The target is a xanthine phosphoribosyltransferase from the Asgard group, and the stretch used here may be only one domain of it. The binder is a 63-residue helical miniprotein, altered by a few edits at a time. Structures and outcomes alike were computed, and no binding has been tested at the bench.

Target sequence: MDYLILSWRDVYTHCLQLSERIVNSGFIPDVIVGIARGGWIPARILSDVLYTTSLQNIRIEYYTDVAAKGKEPKITQPLTGSMKNKSILLVDEVADTGDTLQHAIEHVNALGAKSVRSAVLHYKPTSIVKPDFFMVETTSWTVYPWENRESIISLVQIFKSEDETLTKKDIRDKLVFEVGFEPTVADYFMKRL

Starting design: SDAFKAASKEVYPKLTAEEKDLFSDVHEASVTNPALYAERLRLLSDAFKTGDPAALVAFLRRQ

Predicted complex (target, then binder):
Amino acid sequence: MDYLILSWRDVYTHCLQLSERIVNSGFIPDVIVGIARGGWIPARILSDVLYTTSLQNIRIEYYTDVAAKGKEPKITQPLTGSMKNKSILLVDEVADTGDTLQHAIEHVNALGAKSVRSAVLHYKPTSIVKPDFFMVETTSWTVYPWENRESIISLVQIFKSEDETLTKKDIRDKLVFEVGFEPTVADYFMKRL
Amino acid sequence: SDAFKAASKEVYPKLTAEEKDLFSDVHEASVTNPALYAERLRLLSDAFKTGDPAALVAFLRRQ
């Protein structure tokens, strides 16, 4: 498994470069919409850098209804005010499956948006939607600095399933030397698991 | 730092359990020892390029 561990500096640098691509395209958003939760920080940075102060978020969760045959998307944190005839920039950190991004695009169009563009930091070829703007195409497991705990919990479970004999120190050393976490980050979370 | 991470990702998983412990212990010691840091990085880089960690492992055992 290849890992791409992003620092706060990496994220900020990517947002600056992403903003250059948006500006060069001629697209001028009236509203920036961060797709919760991963899109919150990139959207906040882009709002500042693009000087677009109309900033909202939307949260889309998938649930299993006993009557439904599968998982259904539901908007649990909606947009406010009218999107009619507005240019909308949808922002997320990664387009992995593309399901959430697709649903967000469809939703904003159904609200009567003038135009909709999407921006992410990382695009995975497995996504059913290709974002209008992205910095890097990758197949790696991306880890952003706001999700270190969640990622470490998942990796600990994976490492234990692959080798049940691993000690806590062995797992910590894998996080540092194999995955690429900074020692201070790995040590912080391993102490609190 | 980037060079260390790239080489470590390729070399560390291929070490034995004992060698991994040595690698970790020497890495911690190298934080406050520039000469140790530099020589370990050189040997790690060589192991990465050649695919043979023998010189790195011998160095770790001497520390």

The starting design laid its first two helices against a helix near the target's C-terminus and the loop that follows it. The center of the contact was the target's Phe177, touched by the binder's Phe4, Tyr12, Phe23, Ser24 and His27. Ser8 hydrogen-bonded through its side chain to the backbone of Phe177, and Lys9 did the same to the backbone of the target's Tyr3, while the backbones of Lys9 and Phe177 also bonded to each other. Pro13 rested on the target's Glu178. Around this sat charged pairs: binder Lys5 with target Glu182, and binder Glu28 with target Arg172. Ser24 also hydrogen-bonded to the target's Asp173. Binder Asp21 was less comfortable, close to the like-charged Asp170 and Asp173. Each step below was compared with the best design so far, the parent sequence.

Step 1 combined Y12F, R40H and A54T. Tyr12, in the first helix, lay against the target's Asp173, Lys174 and Phe177; Arg40 and Ala54, in the third and fourth helices, had no steady contact with the target. From what the model says, the trio likely enhances binding by a large margin, and all three edits were carried forward. Phe12 kept Asp173 and Phe177, gave up Lys174 and gained Glu178, while Ser8 now also lay against Phe177. A less polar ring may suit this greasy spot better, but the edits were not separated.

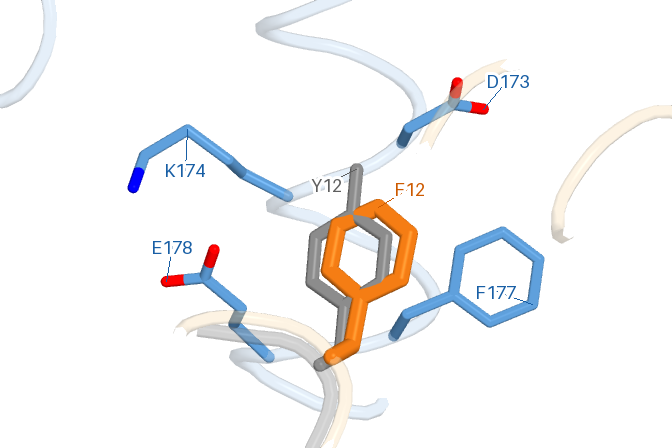
Close-up of Y12F with the target's Asp173, Lys174, Phe177 and Glu178, the old side chain in gray, the new one in orange and the target's residues in blue. Dashes in these pictures mark polar contacts in a single prediction; the text goes by what most predictions agree on, which may be fewer bonds.

Step 2 brought together F4P, F12I and F23L. All three phenylalanines touched the target's Phe177, and Phe12 also reached Asp173 and Glu178. In silico, this set should lower affinity for the target, and by a lot, so the parent sequence stood. The model found no dependable placement, leaving no new contacts to read. The likely reason is the loss of three aromatic rings around Phe177, though the share of each is unknown.

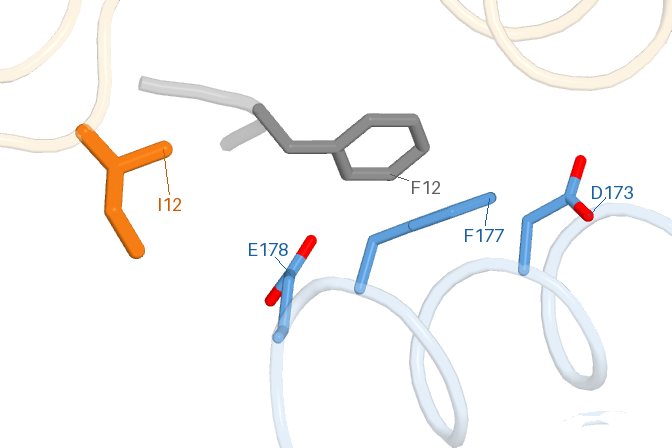
Close-up of F12I, laid onto the earlier design's pose, with the target's Asp173, Phe177 and Glu178.

Step 3 joined S8V, P13K and K20T. Ser8 hydrogen-bonded to the backbone of the target's Phe177 and touched its ring, Pro13 sat on Glu178, and Lys20 came only marginally near Asp173 and Glu178. Consequence of the three edits, as predicted: severely weakened binding, and none was kept. The variant had no trustworthy pose. Valine cannot make serine's side-chain hydrogen bond, which may have contributed; a lysine facing Glu178 was evidently not enough to compensate.

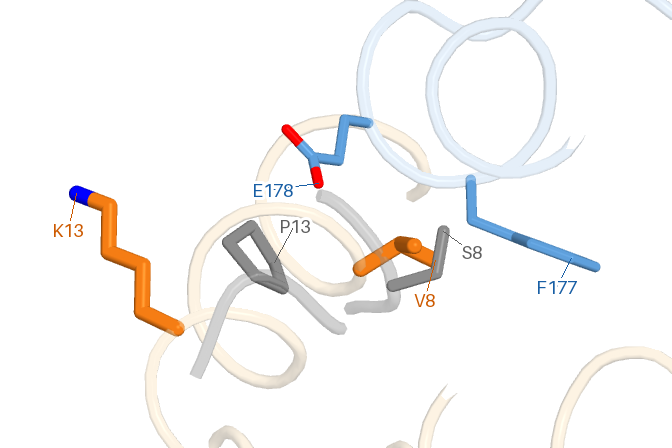
Close-up of S8V and P13K, laid onto the earlier design's pose, with the target's Phe177 and Glu178.

Step 4 paired S8M and F12H with D21Q. The first two positions held the contacts with Phe177 already described, and Asp21 still lay near the target's Asp170 and Asp173. The predicted consequence for complex formation was a large loss, and the parent sequence was retained. Here the binder was modeled in a different place: Met8 lay on the target's Trp141 and Ile158, His12 on Ile158, and Gln21 only grazed Ser161 and Glu162. The altered side chains probably no longer favored the original site, but which edit caused the shift cannot be told.

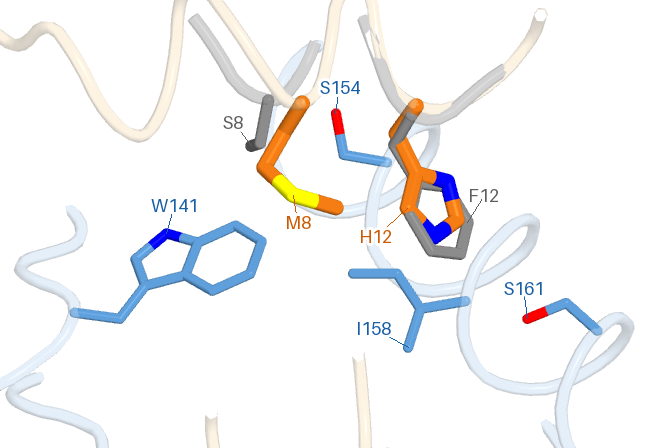
Close-up of S8M and F12H in the new pose, with the old binder laid onto it, and the target's Trp141, Ser154, Ile158 and Ser161.

Step 5 changed two neighbors, F12L and P13L. Phe12 touched the target's Asp173, Phe177 and Glu178; Pro13 touched Glu178. Engagement of the target by the F12L, P13L variant waned drastically in the prediction, and neither edit was adopted. No reliable pose emerged. Leucine is greasy but not aromatic, so greasiness alone may not replace the ring at position 12, with the caveat that Pro13 changed too.

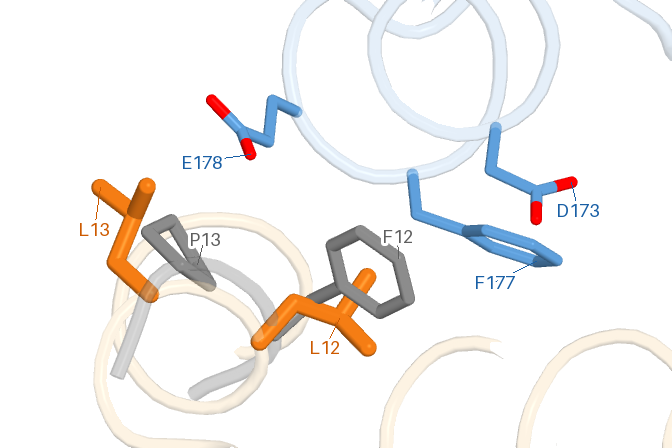
Close-up of F12L and P13L, laid onto the earlier design's pose, with the target's Asp173, Phe177 and Glu178.

Step 6 consisted of F4M, K9I and F23M. Phe4 and Phe23 lay against the target's Phe177, while Lys9 shared a backbone-to-backbone hydrogen bond with Phe177 and rested on Glu178. From what the model says, this combination likely diminishes binding greatly, and the parent sequence was unchanged. The new side chains had no settled position. Two rings and a positive charge beside Glu178 were lost together, a plausible but undivided cause.

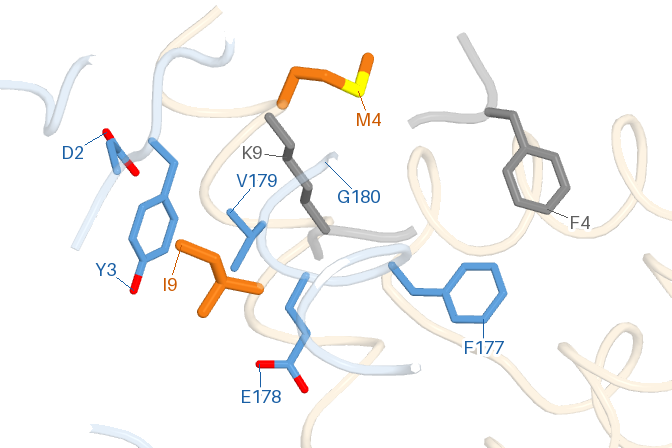
Close-up of F4M and K9I, laid onto the earlier design's pose, with the target's Asp2, Tyr3, Phe177, Glu178, Val179 and Gly180.

Step 7 carried S8T, P13Y and F23M. Ser8 and Phe23 both met the target's Phe177, and Pro13 met Glu178. In silico, the set should lower affinity for the target substantially, and it was dropped. Again no pose could be relied on. Threonine keeps a hydroxyl, so losing that group cannot be the explanation here; bulk at positions 8 and 13 or the missing ring at 23 may matter, and the step does not say which.

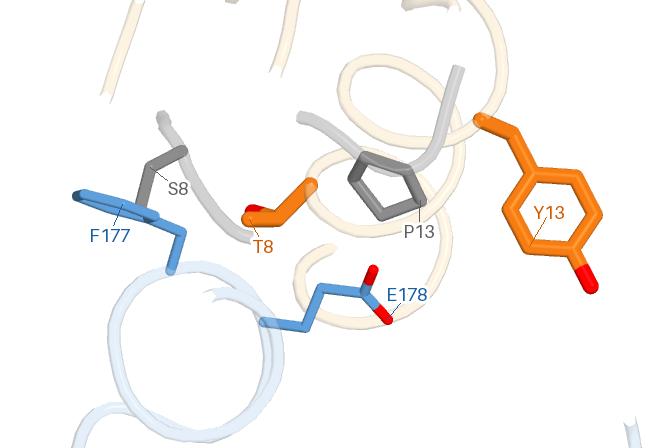
Close-up of S8T and P13Y, laid onto the earlier design's pose, with the target's Phe177 and Glu178.

Step 8 contained E19Q, in the second helix, and N33D, in a loop. Neither original residue had a steady contact with the target. Consequence of E19Q with N33D, by the model's estimate: strengthened binding, a plain gain, and both edits joined the parent sequence. Gln19 and Asp33 did not touch the target either, so the contacts of the edited residues do not explain the improvement.

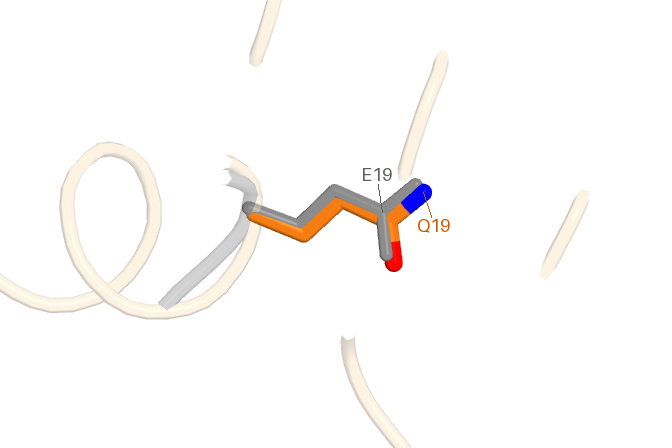
Close-up of E19Q, where no target residue is close enough to be drawn.

Step 9 put S8A, K9R and E28D into this new parent. There, Ser8 kept its hydrogen bond to the backbone of Phe177, and Lys9 reached the backbone of the target's Tyr3 and Val179 with its side chain, besides its backbone bond to Phe177 and its contact with Glu178. Glu28 no longer held a steady contact. The predicted consequence for complex formation was a plain loss, and the parent sequence stayed. Ala8 only brushed Phe177, and Arg9 lost Tyr3 but kept the rest. Asp28 formed a salt bridge with the target's Arg172, to which Ser24 also hydrogen-bonded. These additions evidently did not make up for the cost, perhaps that of the missing serine hydroxyl.

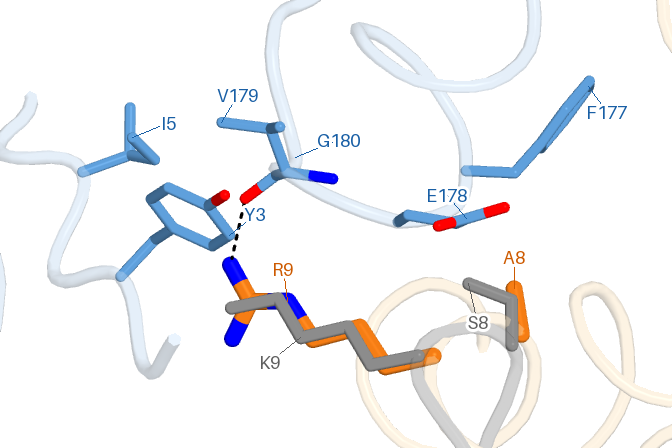
Close-up of S8A and K9R with the target's Tyr3, Ile5, Phe177, Glu178, Val179 and Gly180.

Step 10 held K9R and A55P. Lys9 had the contacts just listed, and Ala55, in the fourth helix, had none with the target. Engagement of the target by the K9R, A55P variant was predicted to persist about unchanged, so the parent sequence was not replaced. Arg9 kept its bonds to the backbone of Phe177 and Val179 but lost Tyr3 and its packing on Glu178; Pro55 stayed clear of the target. Arginine keeps the positive charge, which probably explains why the swap was tolerated.

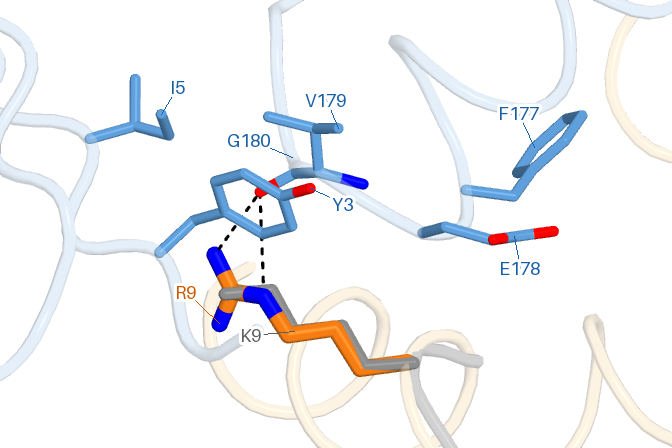
Close-up of K9R with the target's Tyr3, Ile5, Phe177, Glu178, Val179 and Gly180.

Step 11 reduced the earlier combination to S8A and K9R, at the same two contact positions. From what the model says, the pair likely diminishes binding, by a plain margin, and it was not kept. Arg9 was well placed, bonding to the backbone of Tyr3, Phe177, Glu178 and Val179, whereas Ala8 only skimmed Phe177. Since K9R had just come through without harm alongside A55P, the loss probably lies with S8A, which removes the side-chain hydrogen bond.

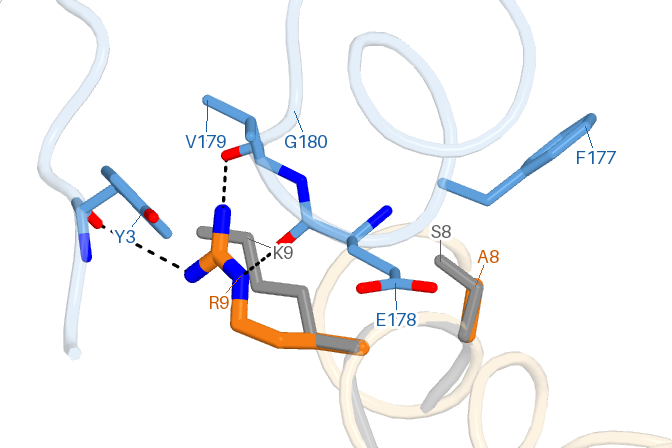
Close-up of S8A and K9R with the target's Tyr3, Phe177, Glu178, Val179 and Gly180.

Step 12 linked P13N with F23M. Pro13 rested on the target's Glu178 and Phe23 on Phe177. In silico, the pair should lower affinity for the target severely, and the parent sequence stood. The model gave no dependable interface. Swapping a ring for a flexible chain at 23 and a nonpolar residue for a polar one at 13 are both possible causes.

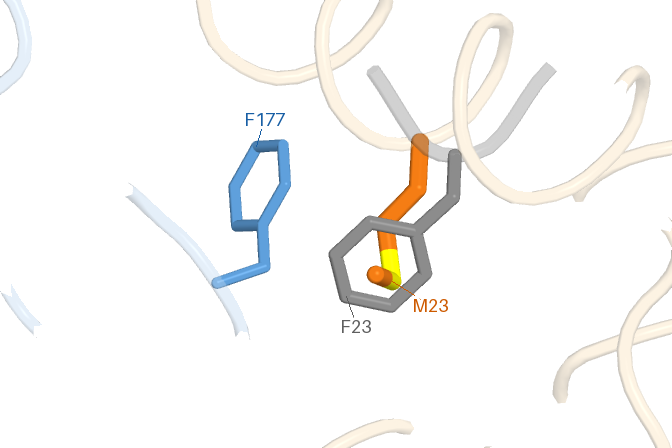
Close-up of F23M, laid onto the earlier design's pose, with the target's Phe177.

Step 13 grouped K9R with K49R and P53S. Only Lys9 touched the target; Lys49, in the third helix, and Pro53, in a loop, did not. Consequence of the three edits, as modeled: preserved binding, with no reason to replace the parent sequence. Arg9 kept Phe177, Glu178 and Val179 but not Tyr3, and the other two new residues remained off the target. This again fits a position 9 that accepts either long, positive side chain.

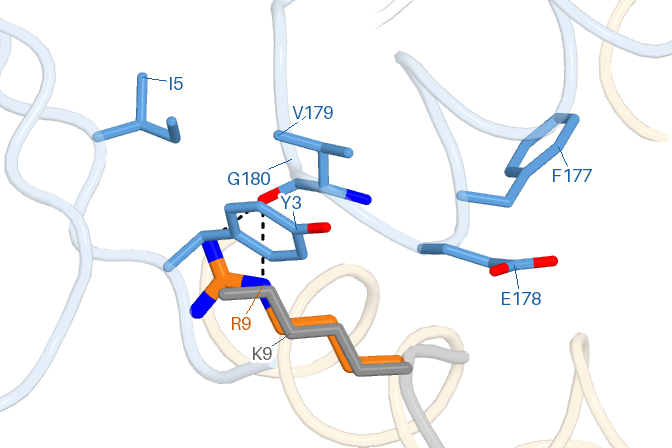
Close-up of K9R with the target's Tyr3, Ile5, Phe177, Glu178, Val179 and Gly180.

Step 14 matched K9R with L41A. Leu41, in the third helix, had no steady contact with the target. The predicted consequence for complex formation was a plain loss, and neither edit was taken up. Arg9 still bonded to the backbone of Phe177, Glu178 and Val179, Lys5 newly touched the target's Gly180, and Ala41 touched nothing there. As K9R had been harmless in other company, L41A is the likelier culprit, perhaps because a smaller side chain weakens the binder's own packing.

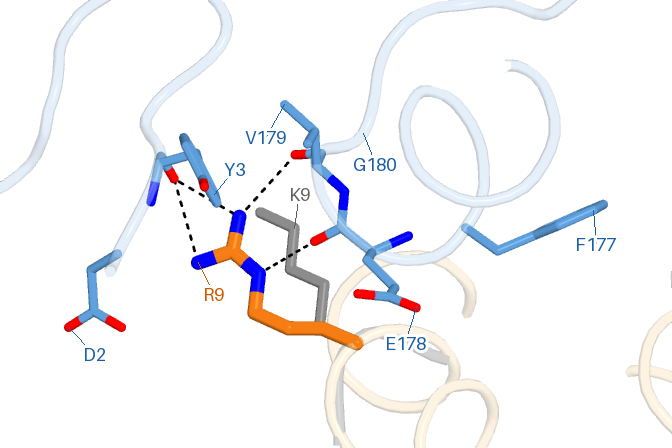
Close-up of K9R with the target's Asp2, Tyr3, Phe177, Glu178, Val179 and Gly180.

Step 15 assembled P13E, D21Q and D25L. Pro13 sat on the target's Glu178. Asp21 now formed a salt bridge with Lys169, though still near Asp170 and Asp173, and Asp25 came loosely near Lys169. Engagement of the target by this variant waned heavily in the prediction, and the parent sequence remained. No pose held up. The edits set a negative charge facing Glu178 and removed two near Lys169, either of which could hurt.

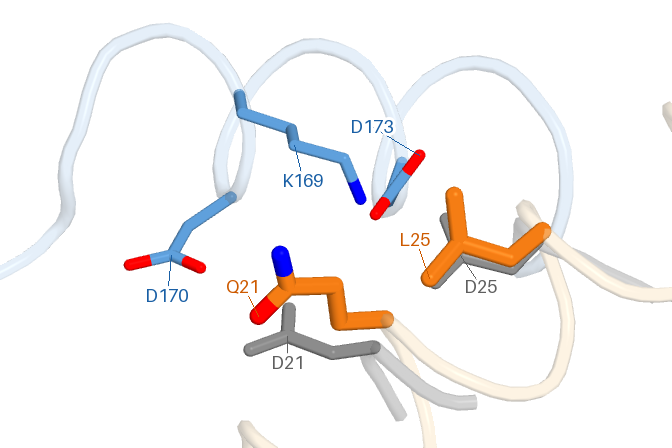
Close-up of D21Q and D25L, laid onto the earlier design's pose, with the target's Lys169, Asp170 and Asp173.

Step 16 coupled F4M with K20D. Phe4 lay on the target's Phe177, and Lys20 sat at the fringe near Asp173 and Glu178. From what the model says, the two together likely diminish binding strongly, and they were set aside. Their new contacts could not be assigned. Loss of the ring at 4 and a new negative charge near two acidic residues both point the same way, without being separable.

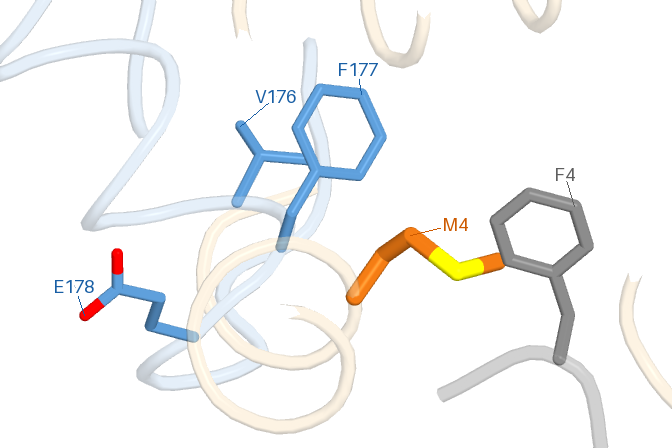
Close-up of F4M, laid onto the earlier design's pose, with the target's Val176, Phe177 and Glu178.

Step 17 included F4R, F12K and K20H. Phe4 and Phe12 both touched the target's Phe177, with Phe12 also on Asp173 and Glu178 and Lys20 nearby. In silico, these edits should lower affinity for the target by a wide margin, and the parent sequence persisted. The binder had no well-defined placement. Positive charges might have been drawn to the acidic residues, but they probably could not replace two rings beside Phe177.

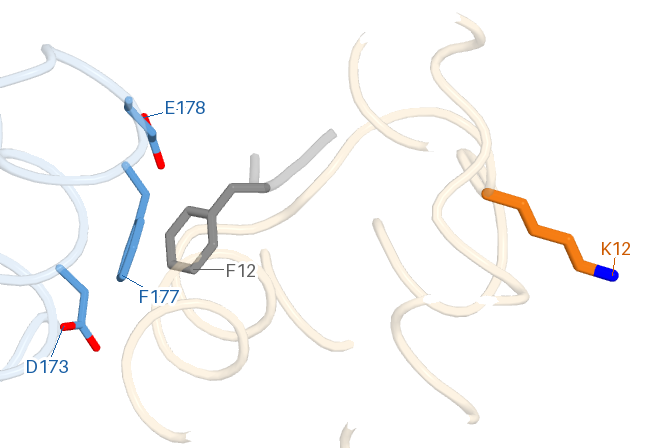
Close-up of F12K, laid onto the earlier design's pose, with the target's Asp173, Phe177 and Glu178.

Step 18 merged K9F, F23N and S24V. Lys9 had its bonds to the backbone of Tyr3, Phe177 and Val179, Phe23 lay on Phe177, and Ser24 hydrogen-bonded to the target's Lys169 and Asp173. Consequence of the three edits, by prediction: drastically weakened binding, and none was carried forward. No new contact could be trusted. The set placed an aromatic ring where a charge had worked, a polar group where a ring had worked, and a nonpolar one where hydrogen bonds had formed, so the blame is shared.

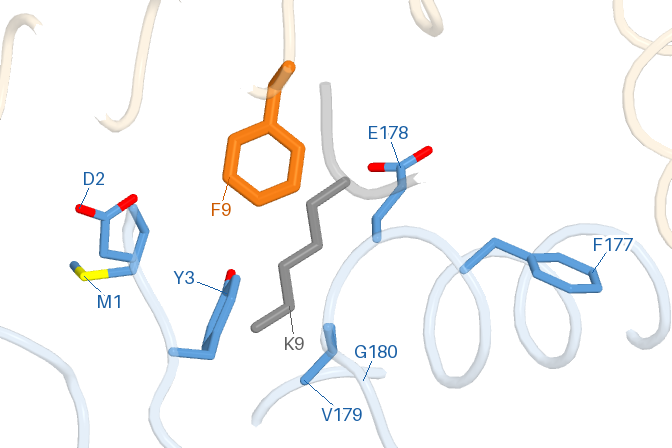
Close-up of K9F, laid onto the earlier design's pose, with the target's Met1, Asp2, Tyr3, Phe177, Glu178, Val179 and Gly180.

The best design overall was therefore the parent sequence left by step 8, which carries Y12F, E19Q, N33D, R40H and A54T and is predicted to bind far better than the starting design.

Final design: SDAFKAASKEVFPKLTAEQKDLFSDVHEASVTDPALYAEHLRLLSDAFKTGDPTALVAFLRRQ

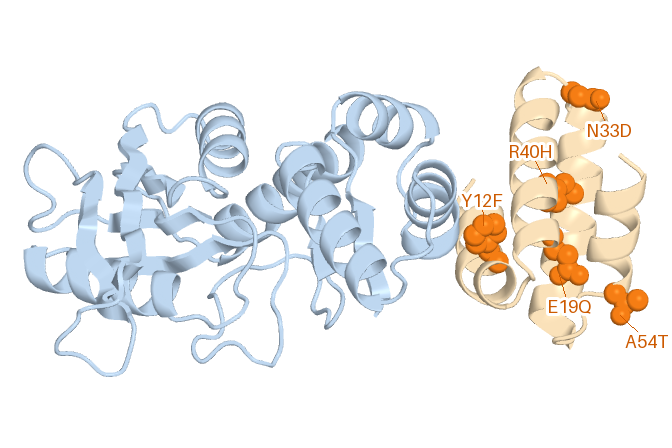
The whole final complex, with the target in pale blue, the binder in pale orange and the side chains that differ from the start as orange spheres.

What the predictions favor is a binder built around the target's Phe177. Positions 4, 12 and 23 carry aromatic rings there, and every replacement of a phenylalanine at these positions, whether greasy, polar or charged, came in a step with a large predicted loss. Those edits always had company, so the weight of each ring is unproven. Position 8 wants a small side chain that can hydrogen-bond to the backbone of Phe177: alanine probably cost something, and valine, methionine and threonine appeared only in failing combinations. Position 9 wants a long, positive side chain; arginine served about as well as lysine, while isoleucine and phenylalanine occurred only in steps that failed.

Proline at 13, against the target's Glu178, is best left alone, since lysine, leucine, tyrosine, asparagine and glutamate all came with large losses, though never by themselves. At the second helix, Asp21 near Lys169 and Ser24 near Lys169 and Asp173 look worth keeping, on thinner evidence. Lys20 is unresolved, but a negative charge there, close to Asp173 and Glu178, seems a poor bet. Away from the interface, edits are not automatically free: L41A probably hurt, whereas E19Q with N33D helped for reasons the contacts do not show. The safest course the model suggests is to keep the aromatic cluster, Ser8 and a positive residue at 9 intact, and to vary the untouched surface one edit at a time.